The target is a DUF7673 domain-containing protein from Gammaproteobacteria.

Target sequence: MEIIINHRELAASTCIPESMKETLAVALQYCLKVAVSQDTSGARVVAQGLLSAYNGQRFQFNVSDLALLDAVLCENLLDVFRLRHLGREPHMLILNGGAVFEHLALVWGLEGQRGES

Starting antibody Fv, numbered sequentially along each chain: VH: DVQLQESGPSLVKPSQTLSLTCSVTGDSGDAYPISWIRKFPGNRLEYMGYVLYDGSTRYNPSLKSRISITRDTSKNQYYLDLNSVTTEDTATYYCANAMPVYWGQGTLVTVSA VL: DIVLTQSPATLSVTPGNSVSLSCRASQSVVFFLHWYQQKSHESPRLLIKYADELVSGIPSRFSGSGSGTDFTLSINSVETEDFGMYFCQQLTNGIPTFGGGTKLEIK

Predicted starting complex, target first:
């Protein structure tokens, strides 16, 4: 199974500074690989962060959960959040990205934390 | 490691409600979405549905008028109710996590007069 | 919904020989396909996740390949403990579905 960066779409993303394109795309790819391949509490937190960056109306993220991640996972997830700050929808940067994110929603079942604490 | 155990009656009469409990123990105690899957006598597997963290559910459309999956997070228990059962609902019922990596042992439920 | 068609329905093999089991999807599942083994009176056991990732603890004689609509589970040098049912499952979106299974039996 391969999570593949959509290099054509990345190149076309004028909202992302050129110096950041590779770093942010690789961080996104790394987080997706973790969320898809691992069954750990860190992978769950990363999946929720990914899904909130994908669709904030459907998925919410508790920022204090960043403390549950090791430094590498945390830094990469923060870079994914930077994509949203810059205005780029993360699923656009991954081949079959919509399918990948909807798969995460299915297997982690993280939809619906809105209104529940 | 996560462990799942199904419990409930092994015999249910037609037109009644089949009610099962999945008890979850192990590492998280919370939070994993729980799925119900059943295996018919001919070895056909059917994914019945699952429950999310907030108690909301997704059901197999073939069952959605008859199925209810609920939870009690304080007990880490998940419940399956299947209404108006017929002999065609005779199956082994499993609970599992949403990916499923961990499966319960399964419980055979026979629907018979 | 996505239909998974497994073939053959039954596969007879002499231990020591190698086999391949097929799973075909009615529409693309990308790589969101898992393979399970189920022996009599046991719960299903996950063998391969995401088409080709061997699950920890599963013997290396098992492998998976494919993407999109055509998937293969391969068993090199079948052992007597490998006999049983094999199911594929897709997890693309919506409600997951299972294939009808392949029975692997001793020849």
């Amino acid at each position: 199974m391969e999570i593949i960066i959509n290099h054509r779409e990345l190149a076309a993303s004028t909202c992302i500074p050129e110096s950041m394109k590779e770093t942010l795309a690789v961080a996104l790819q790394y987080c997706l690989k973790v969320a898809v391949s691992q069954d750990t509490s860190g992978a769950r937190v990363v999946a929720q962060g990914l899904l909130s960056a994908y669709n904030g109306q459907r998925f919410q993220f508790n920022v204090s959960d960043l403390a549950l991640l090791d430094a590498v996972l945390c830094e990469n997830l923060l870079d994914v959040f930077r994509l949203r700050h810059l205005g780029r929808e993360p699923h656009m940067l991954i081949l079959n990205g919509g399918a990948v994110f909807e798969h995460l929603a299915l297997v982690w079942g993280l939809e619906g934390q809105r209104g529940e604490s | 490691d996560v462990q799942l155990q199904e419990s409930g009656p092994s015999l249910v009469k037609p037109s009644q409600t089949l009610s099962l409990t999945c008890s979850v123990t192990g590492d998280s105690g919370d939070a994993y979405p729980i799925s119900w899957i059943r295996k018919f006598p001919g070895n056909r597997l059917e994914y019945m549905g699952y429950v999310l963290y907030d108690g909301s559910t997704r059901y197999n459309p073939s069952l959605k008028s008859r199925i209810s999956i609920t939870r009690d997070t304080s007990k880490n228990q998940y419940y399956l109710d299947l209404n108006s059962v017929t002999t065609e609902d005779t199956a082994t019922y499993y609970c599992a996590n949403a990916m499923p990596v961990y499966w319960g042992q399964g419980t055979l439920v026979t629907v018979s007069a | 919904d996505i239909v998974l068609t497994q073939s053959p329905a039954t596969l007879s093999v002499t231990p020591g020989n190698s086999v391949s089991l097929s799973c075909r999807a009615s529409q693309s599942v990308v790589f969101f396909l898992h393979w399970y083994q189920q022996k009599s009176h046991e719960s299903p056991r996950l063998l391969i996740k995401y088409a080709d990732e061997l699950v920890s603890g599963i013997p290396s004689r098992f492998s998976g390949s494919g993407s999109g609509t055509d998937f293969t589970l391969s068993i090199n040098s079948v052992e007597t403990e490998d006999f049983g049912m094999y199911f594929c499952q897709q997890l693309t979106n919506g409600i997951p579905t299972f294939g009808g299974g392949t029975k692997l039996e001793i020849k």

All structures and binding effects described here are computed predictions, and none has been measured.

From what the model says, light-chain Y50W + N93R likely diminishes binding sharply against the parent sequence, the best so far and initially the starting antibody. Light-chain Tyr50, in CDR-L2, packs against the target's Met1, Val36 and His103, and hydrogen-bonds to His103 and the Val36 backbone. Light-chain Asn93 only grazes the target. Tryptophan is bulkier and lacks tyrosine's hydroxyl, which may matter, but this design has no reliable pose to inspect.

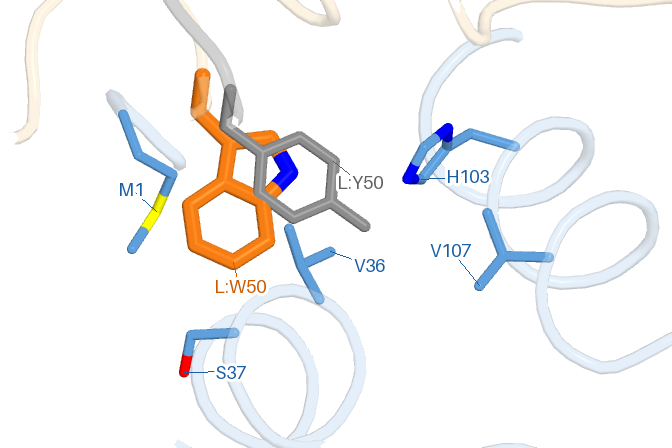
Light-chain Y50W near the target's Met1, Val36 and His103, with the old side chain gray, the new one orange and target residues blue. These views use one predicted model apiece and draw its polar contacts as dashes; the text counts only contacts that most of the models share.

Once heavy-chain Y102L + light-chain L91F is in the sequence, predicted affinity is lower. Heavy-chain position 102 gives up only a faint contact with the target's Asp39. Light-chain Phe91 keeps leucine's backbone hydrogen bond to the target's His103 and adds packing against Leu106 and Val107. However, the pose shifts, CDR-H2 loses contacts, and light-chain Asp52 approaches the target's like-charged Glu2. The larger ring may gain local packing at the expense of overall fit.

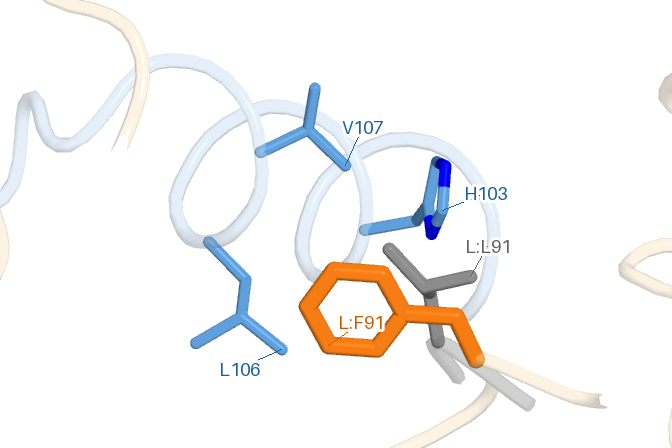
Light-chain L91F beside the target's His103, Leu106 and Val107.

Carrying light-chain F31V + F32R, the modelled complex appears far less stable than that of the parent sequence. In CDR-L1, Phe31 covers the target's Met1 and Glu2, while Phe32 rests on its Ala99, Val100 and His103. Shrinking one ring and putting a charge in place of the other plausibly strips away nonpolar packing, though no dependable pose emerges.

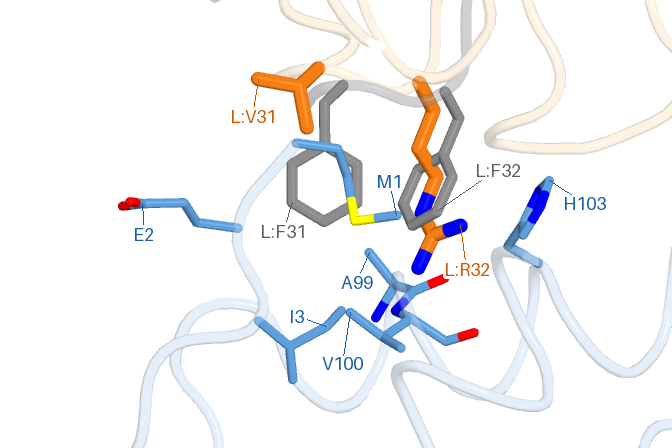
Light-chain F31V + F32R, laid onto the parent pose, near the target's Met1, Glu2, Ala99, Val100 and His103.

Heavy-chain M99R + light-chain F32L is predicted to be binding-neutral. In CDR-H3, Met99 packs only against the target's Val107, whereas arginine also reaches Trp108 and forms a salt bridge with Asp39. Meanwhile, light-chain Leu32 keeps the contact with the target's His103 but loses Ala99 and Val100. A gain and a loss may be cancelling, and neither replacement is kept.

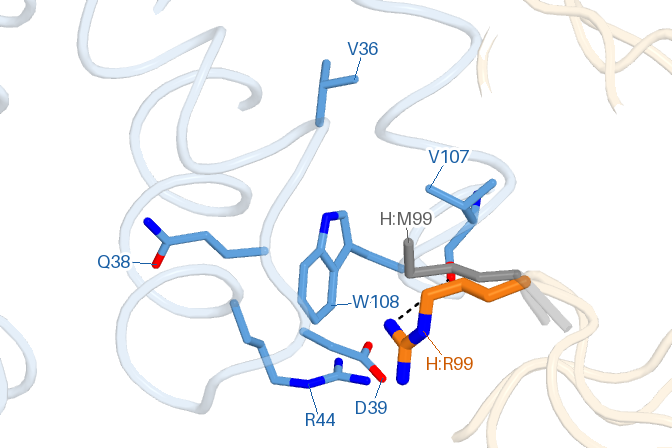
Heavy-chain M99R among the target's Asp39, Val107 and Trp108.

For heavy-chain Y53L + light-chain F32L, computed affinity is seemingly lower than that of the parent sequence. Heavy-chain Tyr53 normally lies against the target's Leu110, so this design removes aromatic packing from both chains. The pose is uncertain, but the result fits the idea that light-chain F32L carries a cost.

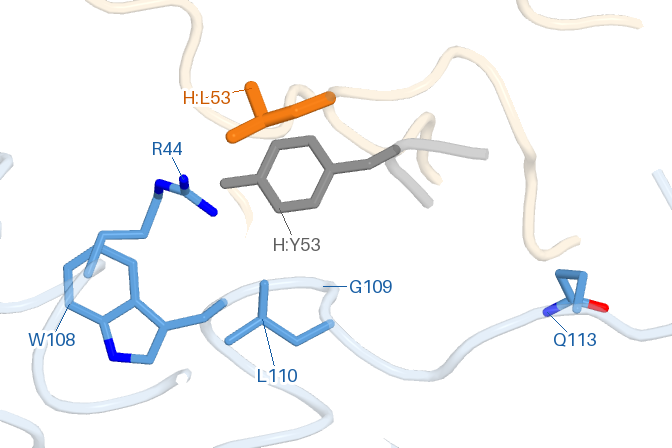
Heavy-chain Y53L near the target's Gly109 and Leu110.

Light-chain K49H + P96T, compared with the parent sequence, is predicted to reduce affinity greatly. The framework residue Lys49 hydrogen-bonds to the backbone of the target's Ser37, and Pro96 in CDR-L3 packs against the target's Leu106. Histidine has less reach than lysine, and threonine is more polar and flexible than proline. Either could be responsible, and the model offers no trustworthy pose.

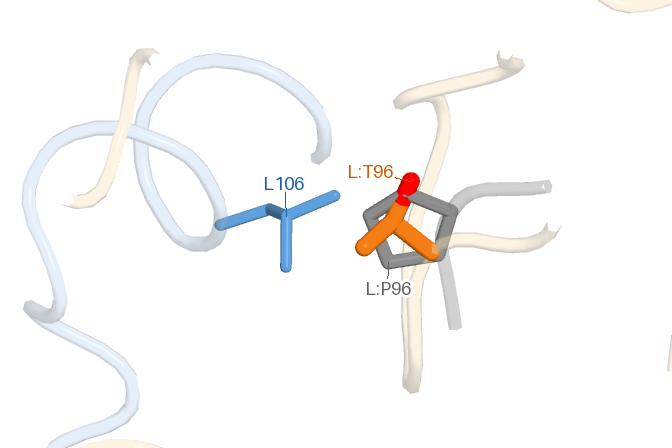
Light-chain P96T beside the target's Leu106.

According to the model, heavy-chain Y50L + N97R with light-chain F31W likely enhances binding. Heavy-chain Asn97 has no consistent target contact, but arginine there forms a salt bridge with the target's Asp39. Light-chain Trp31 stays on the target's Met1 and trades Glu2 for the nonpolar Ile3. Heavy-chain Leu50 merely brushes the target's Leu106, where tyrosine packed. The new charge pair and packing may outweigh that loss, though their shares cannot be separated. This design becomes the parent sequence.

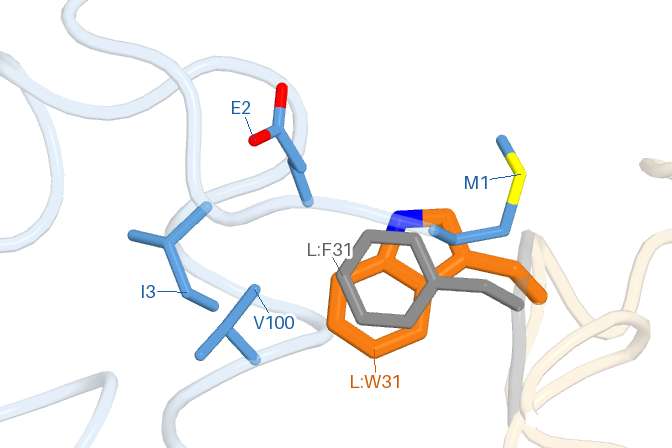
Light-chain F31W near the target's Met1, Glu2 and Ile3.

With heavy-chain L50F + R58Y in the sequence, predicted affinity is essentially unchanged. Heavy-chain Phe50 settles against the target's Gly109, while Tyr58 gives up arginine's packing on the target's Glu111. These CDR-H2 contacts either offset each other or contribute little, and the parent sequence stands.

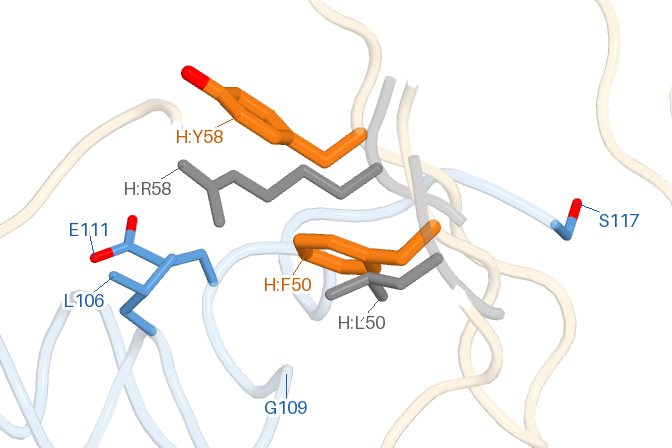
Heavy-chain L50F + R58Y near the target's Leu106, Gly109 and Glu111.

Carrying heavy-chain Y32T + light-chain A51L, the modelled complex appears as stable as that of the parent sequence. Heavy-chain Thr32 packs against the target's Asp39 and Trp108 as tyrosine does, so a ring seems optional there. Light-chain Leu51 loses alanine's marginal contact with the target's Met1. The heavy-chain Arg97 salt bridge also disappears without an evident penalty, which cautions against giving it too much credit. Neither replacement is adopted.

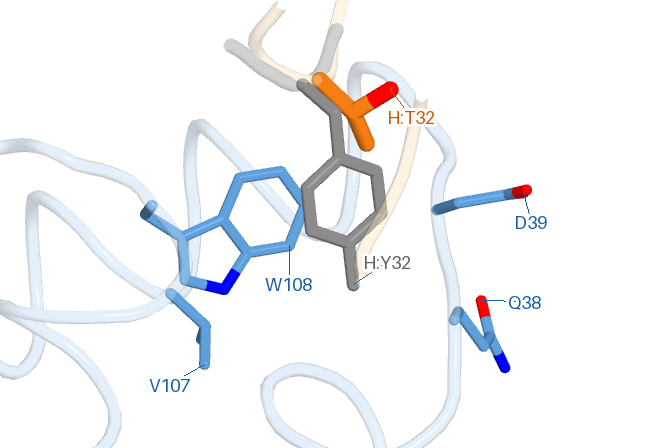
Heavy-chain Y32T beside the target's Asp39 and Trp108.

Heavy-chain M99R + light-chain W31F is a predicted gain for binding. Heavy-chain Arg99 takes over the salt bridge to the target's Asp39 from Arg97, hydrogen-bonds to the backbone of the target's Ala35, Val36 and Gln38, and packs against its Val107 and Trp108. Arginine suits this site, since its long stem can pack while its charged tip donates hydrogen bonds that methionine cannot. The restored light-chain Phe31 touches the same target residues as tryptophan, so Arg99 is the likelier source of the gain, this time with light-chain Phe32 intact. Both replacements enter the parent sequence.

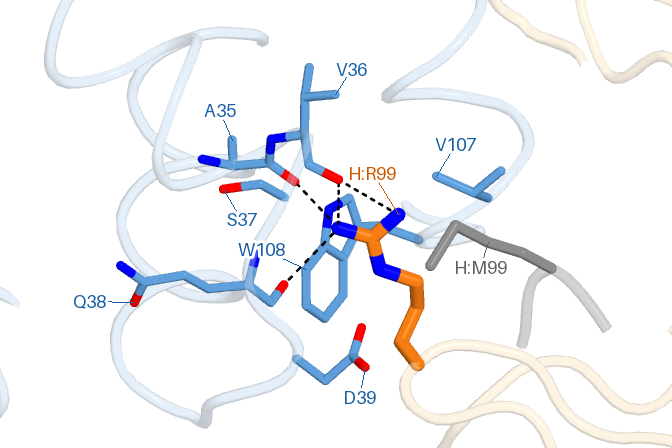
Heavy-chain M99R, with the old binder laid onto the new pose, among the target's Ala35, Val36, Gln38, Asp39, Val107 and Trp108.

With heavy-chain P33K and light-chain T92R + G94F, modelled affinity seems lower than that of the parent sequence. Heavy-chain Pro33 sits against the target's Trp108 and Gly109, but lysine loses that packing, and neighbouring Ala31 loses its backbone hydrogen bond to the target's Arg44. The larger light-chain residues still only skim the target. A compact residue probably serves CDR-H1 better here than a long, charged one.

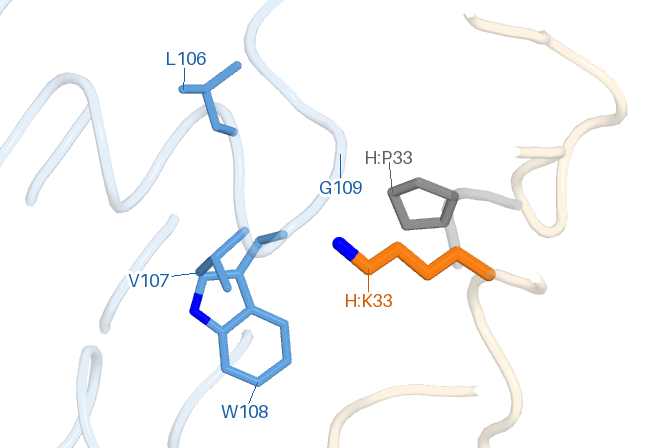
Heavy-chain P33K near the target's Leu106, Val107, Trp108 and Gly109.

Heavy-chain D54S + light-chain G94P, compared with the parent sequence, is predicted to enhance affinity. Both positions touch the target only lightly before and after, so direct contacts explain little. Serine removes a negative charge near the target's Glu111, and proline may stiffen CDR-L3, where light-chain Asn93 now hydrogen-bonds to the target's Glu102. Either effect could help, and both replacements are carried forward.

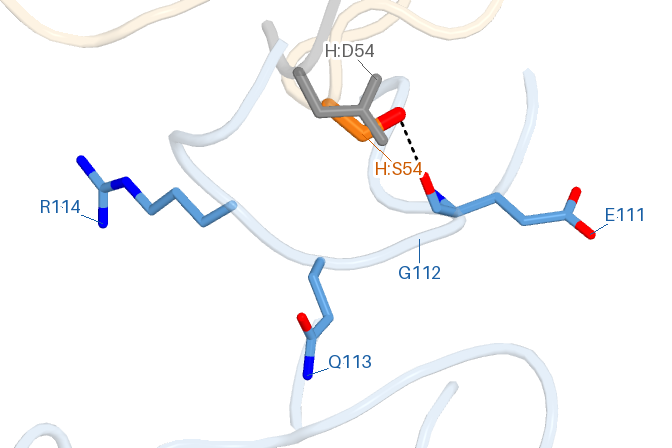
Heavy-chain D54S near the target's Glu111, Gly112 and Arg114.

From what the model says, heavy-chain Y53H + S54H with light-chain Y50F likely diminishes binding. Heavy-chain His53 moves from the target's Arg114 to Gly109 and Leu110, and His54 packs on its Gly112. Light-chain Phe50 keeps tyrosine's packing on the target's Met1 and Val36 but loses His103 and the hydrogen bonds. The missing hydroxyl is a likely cause, although the histidines may contribute.

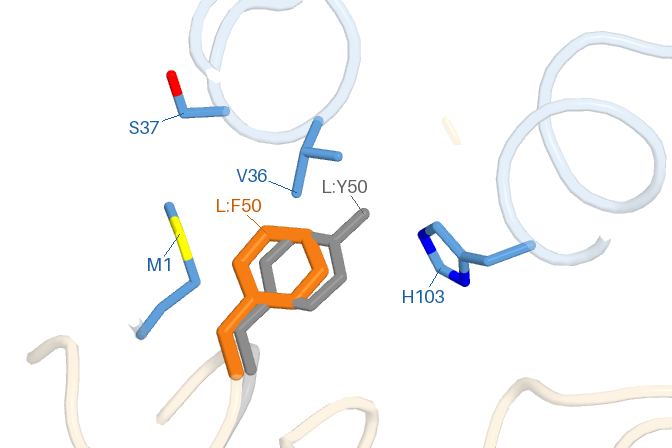
Light-chain Y50F beside the target's Met1, Val36 and His103.

Once heavy-chain Y53L + R99Y is in the sequence, predicted affinity is much lower. Tyr99 retains the hydrogen bonds to the target's backbone and the packing on its Val107 and Trp108, but cannot form a salt bridge with Asp39. That suggests the charge matters. However, heavy-chain Leu53 also leaves the target's Arg114 for Gly109 and may share the blame.

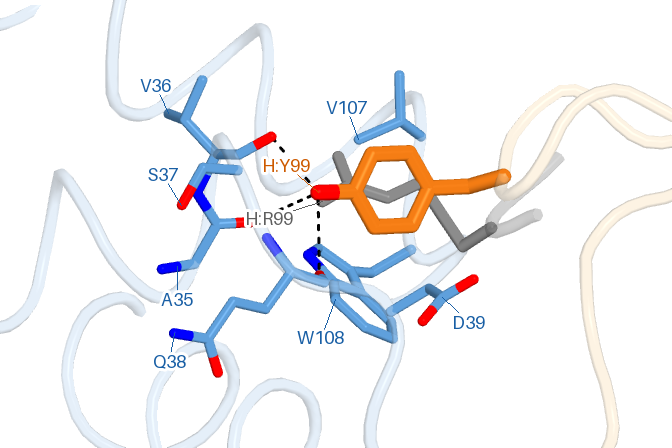
Heavy-chain R99Y among the target's Ala35, Val36, Gln38, Asp39, Val107 and Trp108.

Carrying light-chain F31H + P94I, the modelled complex appears much less stable than that of the parent sequence. Phenylalanine spans the target's Met1, Glu2 and Ile3, whereas the smaller, more polar histidine holds only Met1. Light-chain Ile94 remains peripheral, but the hydrogen bonds from light-chain Asp52 and Asn93 vanish. Poorer coverage of the target's N-terminus and a looser CDR-L3 are both plausible causes.

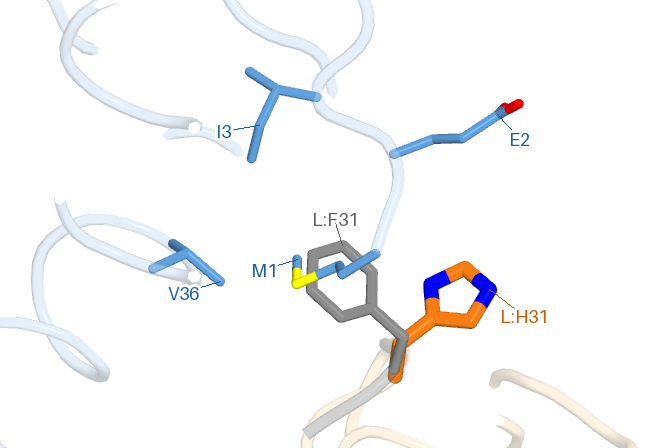
Light-chain F31H near the target's Met1, Glu2 and Ile3.

Heavy-chain G55R + light-chain N93D comes out binding-neutral in the prediction. Heavy-chain position 55 makes no lasting target contact with either residue. Light-chain Asp93 still packs on the target's Glu102 but exchanges a hydrogen bond for a like-charge approach. This tolerance suggests that the bond is not essential, and the parent sequence is retained.

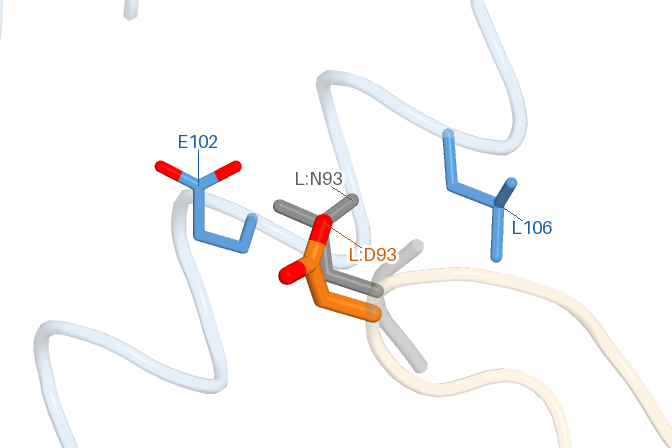
Light-chain N93D near the target's Glu102 and Leu106.

For heavy-chain S54R with light-chain Y50K + P94G, computed affinity is seemingly far below that of the parent sequence. Heavy-chain Arg54 packs on the target's Gly112 without forming a salt bridge to the nearby glutamates. Light-chain Lys50 keeps only the target's Val36, losing Met1, His103 and tyrosine's hydrogen bonds. Light-chain Gly94 undoes the proline, and Asn93 loses its bond to the target's Glu102. Losing the tyrosine is probably the main cost, since glycine is tolerated in earlier parent sequences.

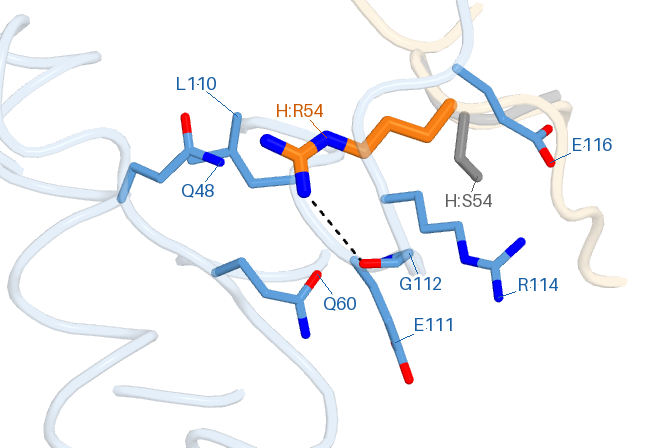
Heavy-chain S54R near the target's Glu111, Gly112, Arg114 and Glu116.

The best design overall carries heavy-chain Y50L + D54S + N97R + M99R and light-chain G94P. It has a confidently modelled interface and is predicted to bind far better than the starting antibody.

Final sequence: VH: DVQLQESGPSLVKPSQTLSLTCSVTGDSGDAYPISWIRKFPGNRLEYMGLVLYSGSTRYNPSLKSRISITRDTSKNQYYLDLNSVTTEDTATYYCARARPVYWGQGTLVTVSA VL: DIVLTQSPATLSVTPGNSVSLSCRASQSVVFFLHWYQQKSHESPRLLIKYADELVSGIPSRFSGSGSGTDFTLSINSVETEDFGMYFCQQLTNPIPTFGGGTKLEIK

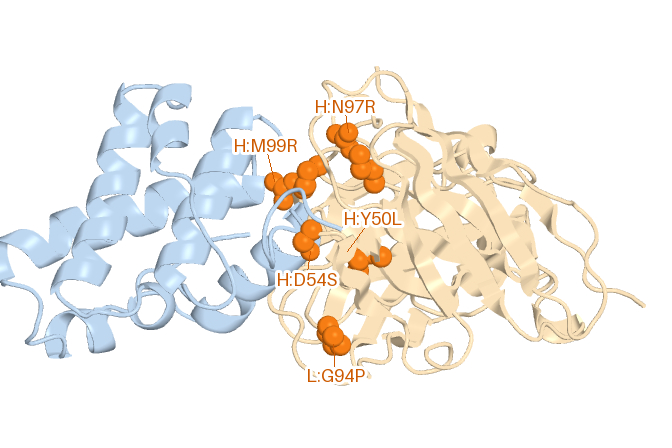
The whole final complex, with the target pale blue, the binder pale orange and side chains that differ from the start shown as orange spheres.

For this target, the predictions favor arginine at heavy-chain 99, pairing with the target's Asp39, bonding to the nearby backbone and packing on Val107 and Trp108. They favor tyrosine at light-chain 50, with a ring for the target's Met1 and Val36 and a hydroxyl for hydrogen bonding around His103. Light-chain 31 suits phenylalanine or tryptophan over the target's N-terminus, and light-chain 32 suits phenylalanine against its Ala99, Val100 and His103.

Around this core, the predictions support keeping heavy-chain Pro33 and Tyr53 and light-chain Lys49, Leu91 and Pro96, along with the pairing of heavy-chain Ser54 and light-chain Pro94. Heavy-chain 32, 55 and 58 and light-chain 51 appear more forgiving. Because replacements always come in combination, each preference is an inference. The changes to avoid are shrinking or charging the light-chain aromatics, removing the light-chain Tyr50 hydroxyl or the heavy-chain Arg99 charge, and adding bulk that displaces the pose.